Shaping an antibody against a Serratia Mu transposase C-terminal domain

The starting design was an antibody Fv that sat across the N-terminal strand of its target, a Mu transposase C-terminal domain-containing protein from Serratia, possibly just one domain of it. The structures and all effects on binding came from a prediction model, so they are presumably sensible guesses, but none was measured.

Target: MKANEILMRKVMKGKLHVYGSVYFSKELENVSGKVVLVSFDTSAPDNLTVQLTDGSYVCTANRVEMINRSPYRPSKGSALNR

Starting design: VH: QVQLLESGAVLARPGTSVKISCKASGFTLASSAIHWVKQRPGQGLEWIGGNTIASGLKMYDPKFQGRVTITADTSTSTVFMELSSLRSEDTAVYYCARLDETGFGYWGQGTLVTVSS VL: DIQMTQSPSSLSASVGDRVTITCKASQDILKLLSWYQQKPEKAPKSLIYYADRLVDGVPSRFSGSGSGTDYTLTISSLQPEDFATYYCLQMSNSHWTFGGGTKVEIK

Structure prediction before any mutation:
Amino acid sequence: MKANEILMRKVMKGKLHVYGSVYFSKELENVSGKVVLVSFDTSAPDNLTVQLTDGSYVCTANRVEMINRSPYRPSKGSALNR
Amino acid sequence: QVQLLESGAVLARPGTSVKISCKASGFTLASSAIHWVKQRPGQGLEWIGGNTIASGLKMYDPKFQGRVTITADTSTSTVFMELSSLRSEDTAVYYCARLDETGFGYWGQGTLVTVSS
Amino acid sequence: DIQMTQSPSSLSASVGDRVTITCKASQDILKLLSWYQQKPEKAPKSLIYYADRLVDGVPSRFSGSGSGTDYTLTISSLQPEDFATYYCLQMSNSHWTFGGGTKVEIK
């Protein structure tokens, strides 16, 4: 266990908002509206461990990122799709 | 029904340690979170720390870091708080409390620790 | 660390009065705030959670409100059993913080 932060959050529309990031896992949809315990390692904040307040494990939630970054625009002959 | 029963009052000398217990009944300790709260005579509530027992994750207020240890023995349904290097300002009532969706929904009766020379 | 400033520290009131107690946080606590009542020589009792949700069995004269940094507990018509000390608790980070308390006394 490498967690060094434990805090509470309300699950909002199946997502968690922690320190300006949004986290998701399908299992969060089942506890939407509940206040949950959130734990994570501040040096690796790409996932959260989510528990009910009684300590029951719910899921590991992953930080949601925009996958569609500005497309690479090759100057010559690139095969990358836009 | 949920109950938290704390150990009896303690008279201690400065520089020693105290370990107080909180026996849980009416719920499964192993799937619970138990916290400790201090109250000096005539003063307000002060959060010490807590243990999310299923995961073993512990939190402590920085003011108590290094002097307090919170542990659990699920086979006896008992949690413990040990406070070392006792000082006169540690004279207080110490509550255990169970976290639920309402915050601290259930509390022990409190344990008076008196630190005097 | 999040500081919680609770006011007033004490007040005197009569049965039937409307009582308002406030807690101010040094930063947004996302409504992760609970209210407790404590009578002398007794453990605290939970009243309100998530800023405005009434704990089952607590009389409806108690209500909570607020968001961000500013939170209020209101007792709409004070009863004899309501003379006690009240505390808020914020739970939005890893170091939880009680307010300093408000003692509600008989006028």
């Amino acid at each position: 266990m490498k967690a060094n932060e434990i805090l509470m959050r309300k699950v909002m529309k199946g997502k968690l908002h922690v320190y300006g990031s949004v986290y998701f896992s399908k299992e969060l949809e089942n506890v939407s509206g509940k206040v949950v315990l959130v734990s994570f390692d501040t040096s690796a904040p790409d996932n959260l461990t989510v528990q009910l307040t009684d300590g029951s494990y719910v899921c590991t939630a992953n930080r949601v990122e925009m996958i569609n970054r500005s497309p690479y625009r090759p100057s010559k002959g690139s095969a990358l799709n836009r | 029904q949920v109950q938290l029963l704390e150990s009896g009052a303690v008279l201690a000398r400065p520089g020693t340690s105290v370990k107080i217990s909180c026996k849980a009944s009416g719920f499964t300790l192993a799937s619970s979170a138990i916290h400790w709260v201090k109250q000096r005579p005539g003063q307000g509530l002060e959060w010490i720390g807590g243990n999310t027992i299923a995961s073993g994750l512990k939190m402590y207020d920085p003011k108590f870091q290094g002097r307090v240890t919170i542990t659990a023995d699920t086979s006896t349904s008992t949690v413990f708080m040990e406070l070392s290097s006792l000082r006169s300002e540690d004279t207080a009532v110490y509550y255990c409390a169970r976290l639920d969706e309402t915050g601290f929904g259930y509390w022990g009766q409190g344990t008076l620790v008196t630190v005097s020379s | 660390d999040i500081q919680m400033t609770q006011s007033p520290s004490s007040l005197s009131a009569s049965v039937g009065d409307r009582v308002t107690i406030t807690c101010k946080a040094s930063q947004d606590i996302l409504k992760l705030l609970s209210w407790y009542q404590q009578k002398p020589e007794k453990a605290p009792k939970s009243l309100i959670y998530y800023a405005d949700r009434l704990v089952d069995g607590v009389p409806s004269r108690f209500s909570g409100s607020g968001s961000g940094t500013d939170y209020t507990l209101t007792i709409s018509s004070l009863q004899p059993e309501d003379f006690a000390t009240y505390y808020c608790l914020q739970m939005s980070n890893s170091h939880w913080t009680f307010g300093g308390g408000t003692k509600v006394e008989i006028k």

Numbering is sequential along each chain; H: and L: mark the antibody's heavy and light chains, and unprefixed residues are the target's. H:Leu99, L:Leu32, L:Met91 and L:Trp96 surrounded Met8, while H:Leu57 and H:Met59 covered Ile6. L:Tyr50 lay against Lys10 and Val35, with L:Arg53 close to that lysine's like charge. Hydrogen bonds joined L:Ser92 to Arg9, L:Ser94 to Glu5 and Ile6, and H:Ser32 to Asp54. Each step mutated the best design so far, the parent.

The first step, H:A54R + L:S92F, was predicted to be harmful. In CDR-H2, arginine reached Gly55 and Ser56, where alanine had only grazed Gly55. In CDR-L3, phenylalanine kept the backbone hydrogen bond to Arg9 and added packing against it. These extra contacts did not explain the loss.

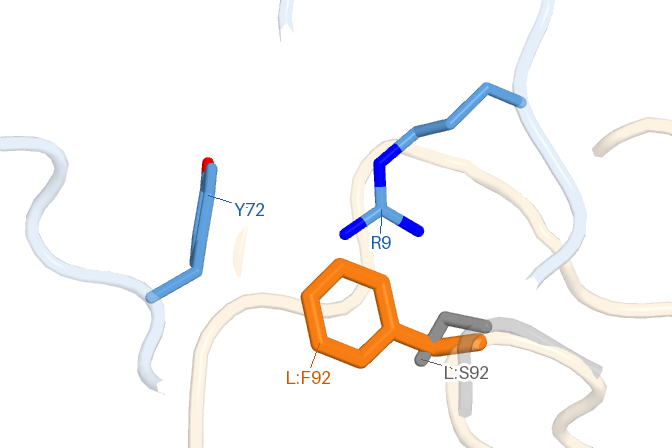
L:S92F near Arg9 and Tyr72, with the old binder laid onto the new pose; old side chains are gray, new ones orange and target residues blue. Here and below, any dashes link polar atoms that lie close in one sampled model; the text counts only contacts that most of the models share.

L:S92R + L:N93Y underperformed badly in silico, and the model could not place the antibody reliably. The serine had bonded to Arg9, and the asparagine had brushed Ile6, Leu7 and Tyr19. A positive charge beside Arg9, or a ring crowding the strand, could have been responsible.

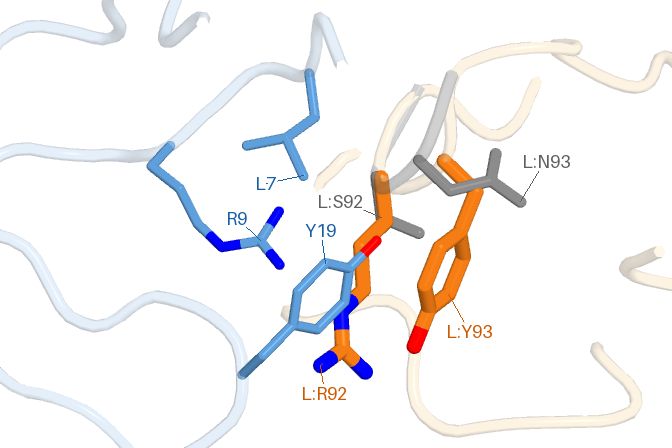
L:S92R + L:N93Y laid onto the parent's pose, with Leu7, Arg9 and Tyr19.

H:S32L + H:L57F was predicted to be harmless. The bond from H:32 to Asp54 survived, as a backbone-to-backbone bond can when the side chain changes. Phenylalanine kept leucine's contacts with Ala3 and Ile6 and also reached Ser39. With no net gain, the parent stayed.

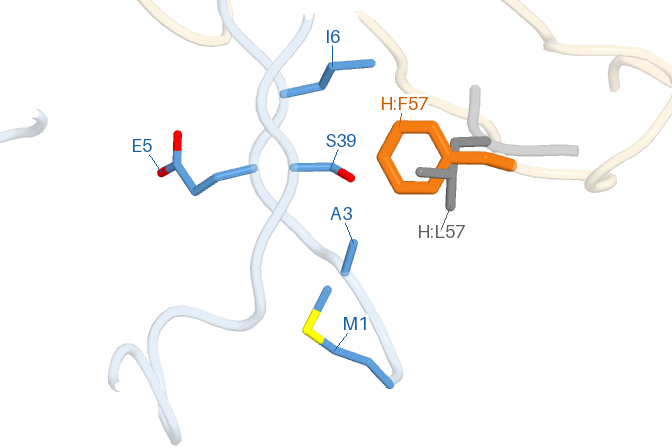
H:L57F with Met1, Ala3, Glu5, Ile6 and Ser39.

H:T52S + L:M91F likewise left predicted binding about level and was set aside. Threonine had skimmed Leu37 and Gln51, and serine skimmed only Leu37. The pose shifted, and L:Phe91 still packed on Met8, adding a backbone bond to it. Either hydrophobic residue seemed to serve there.

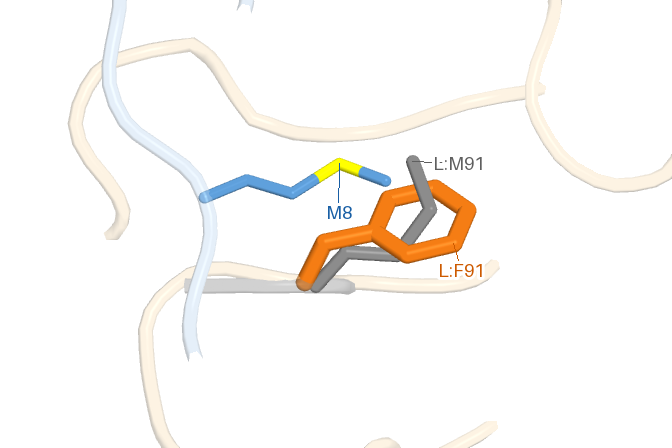
L:M91F beside Met8, with the old binder laid onto the new pose.

L:N93G outperformed in silico and became the parent. Glycine gave up the faint touch on Tyr19, while L:Leu32 lost its packing on Arg9 and L:Ser94 its bond to the Ile6 backbone. Contacts therefore did not explain the gain. Perhaps glycine's small size or backbone freedom let CDR-L3 settle more comfortably.

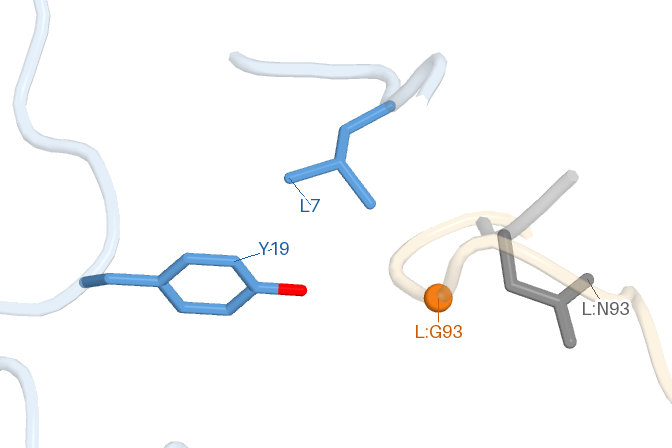
L:N93G with Leu7 and Tyr19.

L:D28V made no real difference in silico and was not kept. Neither residue at this CDR-L1 position held a steady contact with the target, so losing the charge presumably mattered little.

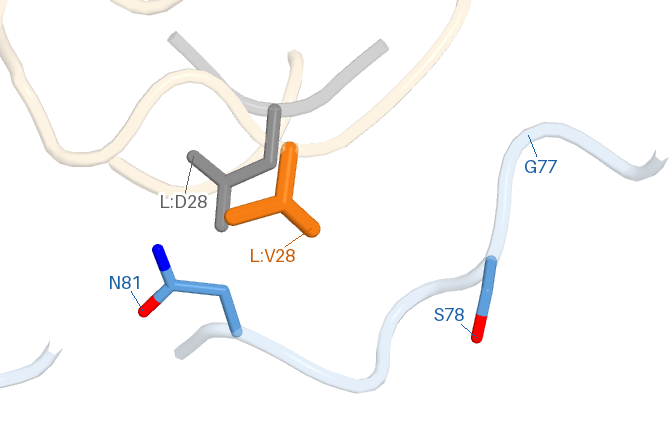
L:D28V with Gly77, Ser78 and Asn81.

With L:S92F + L:S94K, the antibody was predicted to bind more tightly, and both mutations were carried forward. Phenylalanine again added packing on Arg9 to the backbone bond. Lysine lay against Glu5, which serine by then hardly reached, and their opposite charges may have helped. The pose shifted, and L:Leu30 came off Arg9.

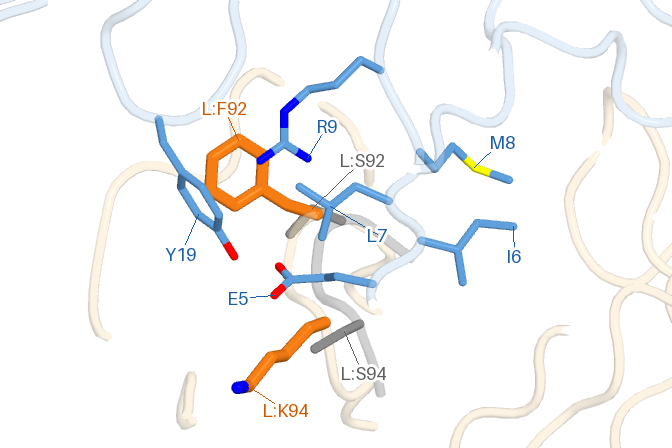
L:S92F + L:S94K with Glu5, Ile6, Leu7, Met8, Arg9 and Tyr19.

L:R53W + L:F92L was predicted to be very harmful, leaving no trustworthy pose. Removing the arginine near Lys10 might have eased repulsion, but it put a bulky ring in CDR-L2 just as the ring on Arg9 was taken away. The two effects could not be separated.

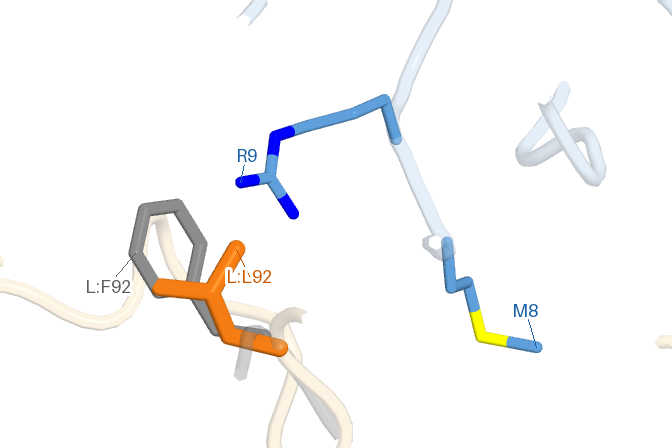
L:F92L laid onto the parent's pose, with Met8 and Arg9.

L:Y50V + L:G93L also fell far short in silico, with the docking again uncertain. Valine was probably too short to cover Lys10 and Val35 as tyrosine had, and leucine put bulk where glycine had just grazed Leu7.

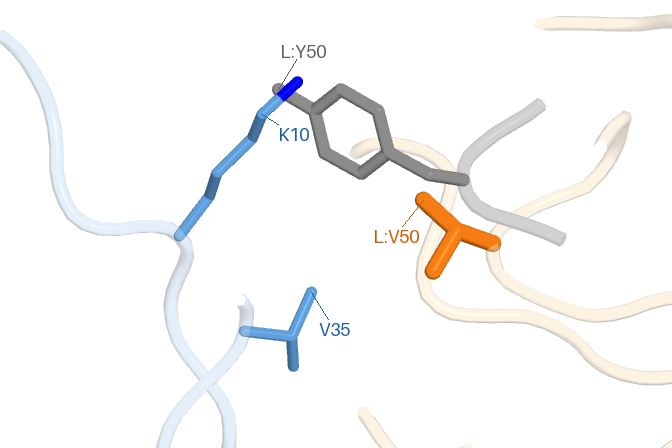
L:Y50V with Lys10 and Val35.

H:S31W + L:W96P was predicted to weaken binding greatly. In CDR-H1, tryptophan preserved serine's backbone bond to Gly55. Proline, however, lost the packing that L:Trp96 had made on Met8, and L:Leu32 left Met8 too. Opening that hydrophobic enclosure was the likelier cause, though it was not tested alone.

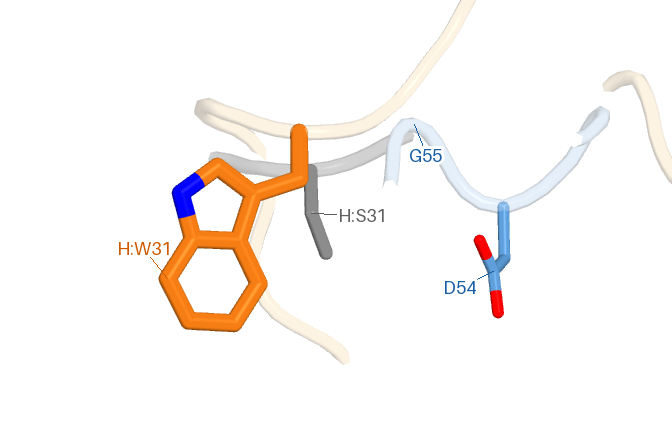
H:S31W with Asp54 and Gly55.

L:L32I + L:Y50M was harmless in the prediction but did not displace the parent. Isoleucine held Met8 and Arg9 while losing Val35, and methionine covered both Lys10 and Val35. A long, flexible hydrophobic side chain could apparently replace the tyrosine ring.

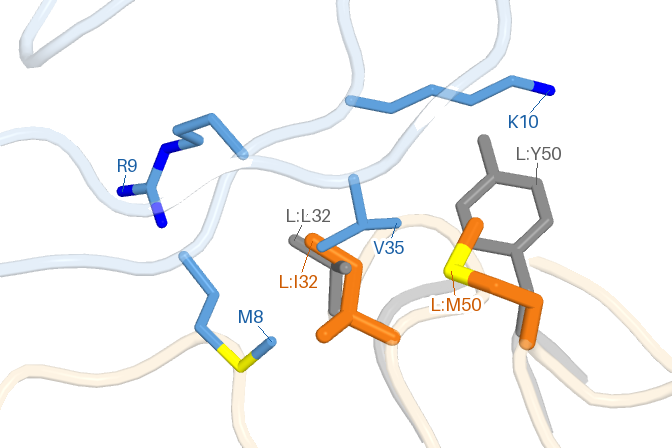
L:L32I + L:Y50M with Met8, Arg9, Lys10 and Val35.

H:S32Y + H:L57S underperformed by a wide margin in silico. Tyrosine packed on Thr53 and Asp54, where serine had only brushed Asp54. At H:57, leucine's spread over Ala3, Asn4 and Glu5 gave way to a bond to the Ala3 backbone and contact with Ile6. Since phenylalanine had been tolerated here, lost hydrophobic bulk was a plausible cause, although the tyrosine may have contributed.

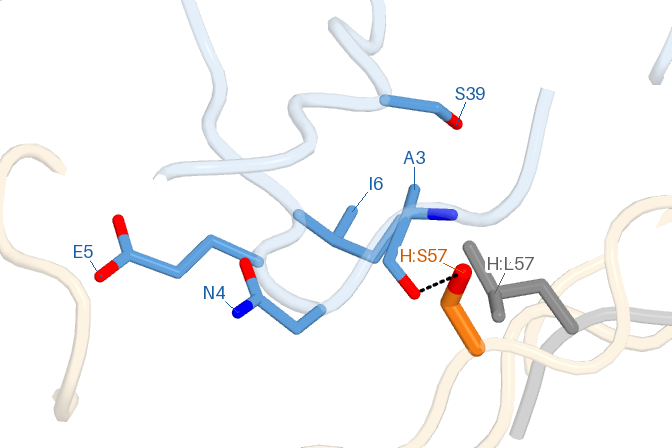
H:L57S with Ala3, Asn4, Glu5, Ile6 and Ser39.

The reversion L:F92S was predicted to be neutral, and the parent kept its phenylalanine. Serine retained the backbone bond to Arg9, and L:Leu30 returned to supply packing in place of the ring. This suggested that the earlier paired gain owed more to L:Lys94.

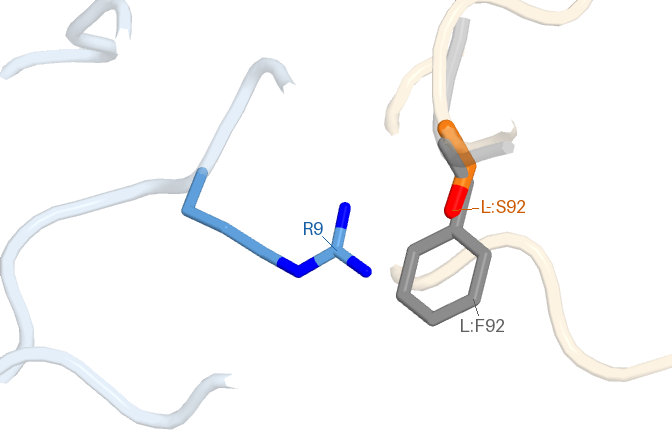
L:F92S beside Arg9.

H:A54D + H:S55E was predicted to bind far more weakly. Aspartate lost alanine's light touch on Gln51, and glutamate, replacing a serine with no steady contact, only skimmed Thr49 and Gln51. Neither acid found a positive partner, and repulsion from the target's Asp54 may have added to the cost.

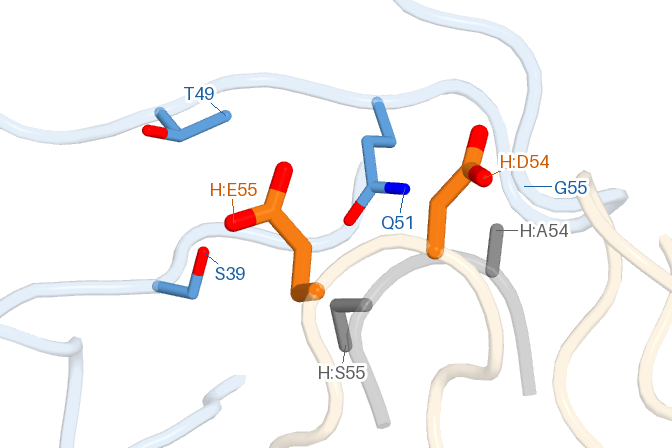
H:A54D + H:S55E with Ser39, Thr49, Gln51 and Gly55.

L:Y50W + L:G93V was strongly harmful in silico. Tryptophan kept Val35 but traded Lys10 for Met8, and valine pressed on Leu7. The pose shifted, gaining hydrogen bonds to Asp54 and Asn4 but losing the one to Gly55, along with heavy-chain packing on Ile6 and Asn4. Added bulk may have levered the antibody out of place.

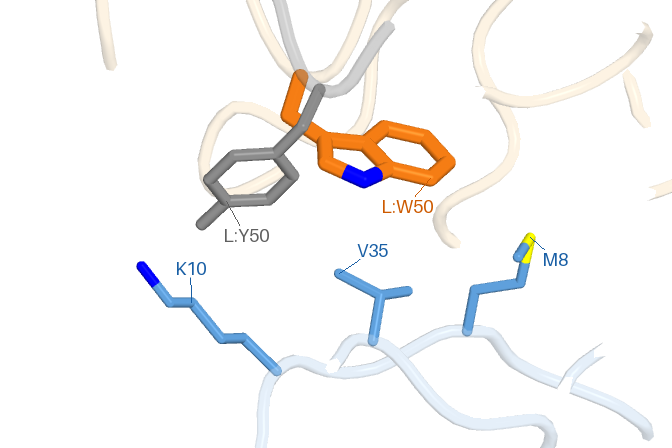
L:Y50W with Met8, Lys10 and Val35.

H:S31G + H:T52Y outperformed the parent in silico and was kept. Glycine maintained the backbone bond to Gly55. Threonine had packed on Ile6, whereas tyrosine spanned Ile6 and Leu37, although H:Leu99 lost Leu37 and L:Leu32 lost Met8. A ring bridging two hydrophobic residues was an attractive explanation, but neither mutation was isolated.

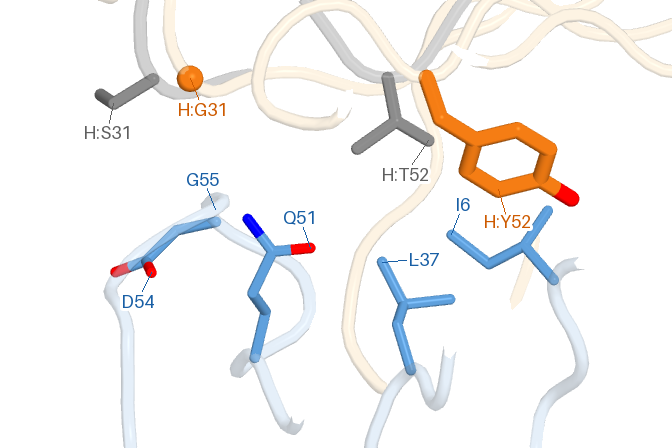
H:S31G + H:T52Y with Ile6, Leu37, Gln51, Asp54 and Gly55.

That design, H:S31G + H:T52Y + L:S92F + L:N93G + L:S94K, was the best overall. It was predicted to bind much more tightly than the start, with a confidently modelled interface.

Final design: VH: QVQLLESGAVLARPGTSVKISCKASGFTLAGSAIHWVKQRPGQGLEWIGGNYIASGLKMYDPKFQGRVTITADTSTSTVFMELSSLRSEDTAVYYCARLDETGFGYWGQGTLVTVSS VL: DIQMTQSPSSLSASVGDRVTITCKASQDILKLLSWYQQKPEKAPKSLIYYADRLVDGVPSRFSGSGSGTDYTLTISSLQPEDFATYYCLQMFGKHWTFGGGTKVEIK

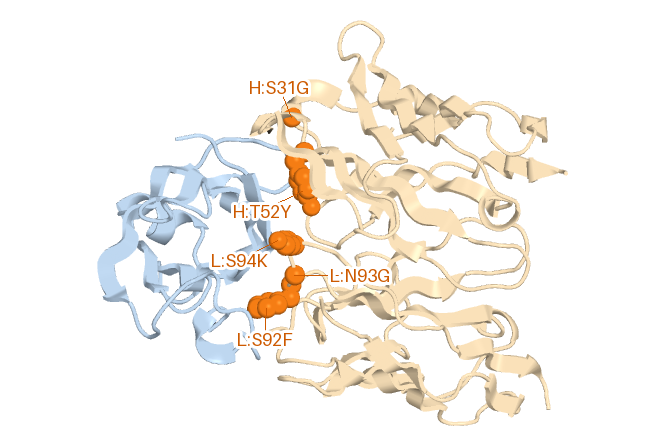
The whole final complex, with the target pale blue, the binder pale orange and side chains that differ from the start as orange spheres.

For this target, the predictions favored hydrophobic cover along the N-terminal strand. H:Leu99, L:Met91 and L:Trp96 enclosed Met8, while H:Tyr52, H:Leu57 and H:Met59 covered Ile6, with the tyrosine extending to Leu37. Lys10 and Val35 suited tyrosine or methionine at L:50, and L:Leu32 supported Val35 and Arg9. In CDR-L3, the preference was for glycine at L:93 and lysine at L:94 beside Glu5. Backbone bonds from L:92 to Arg9 and from H:31 to Gly55 accepted quite different side chains, and H:Glu101 added one to Thr53.

The predictions disfavored larger residues at L:93, charges at H:54 and H:55, serine at H:57, and replacing L:Trp96 with proline or L:Arg53 with tryptophan. Those warnings all came from paired mutations, so each remained tentative. Additional contacts alone were a poor guide to predicted binding.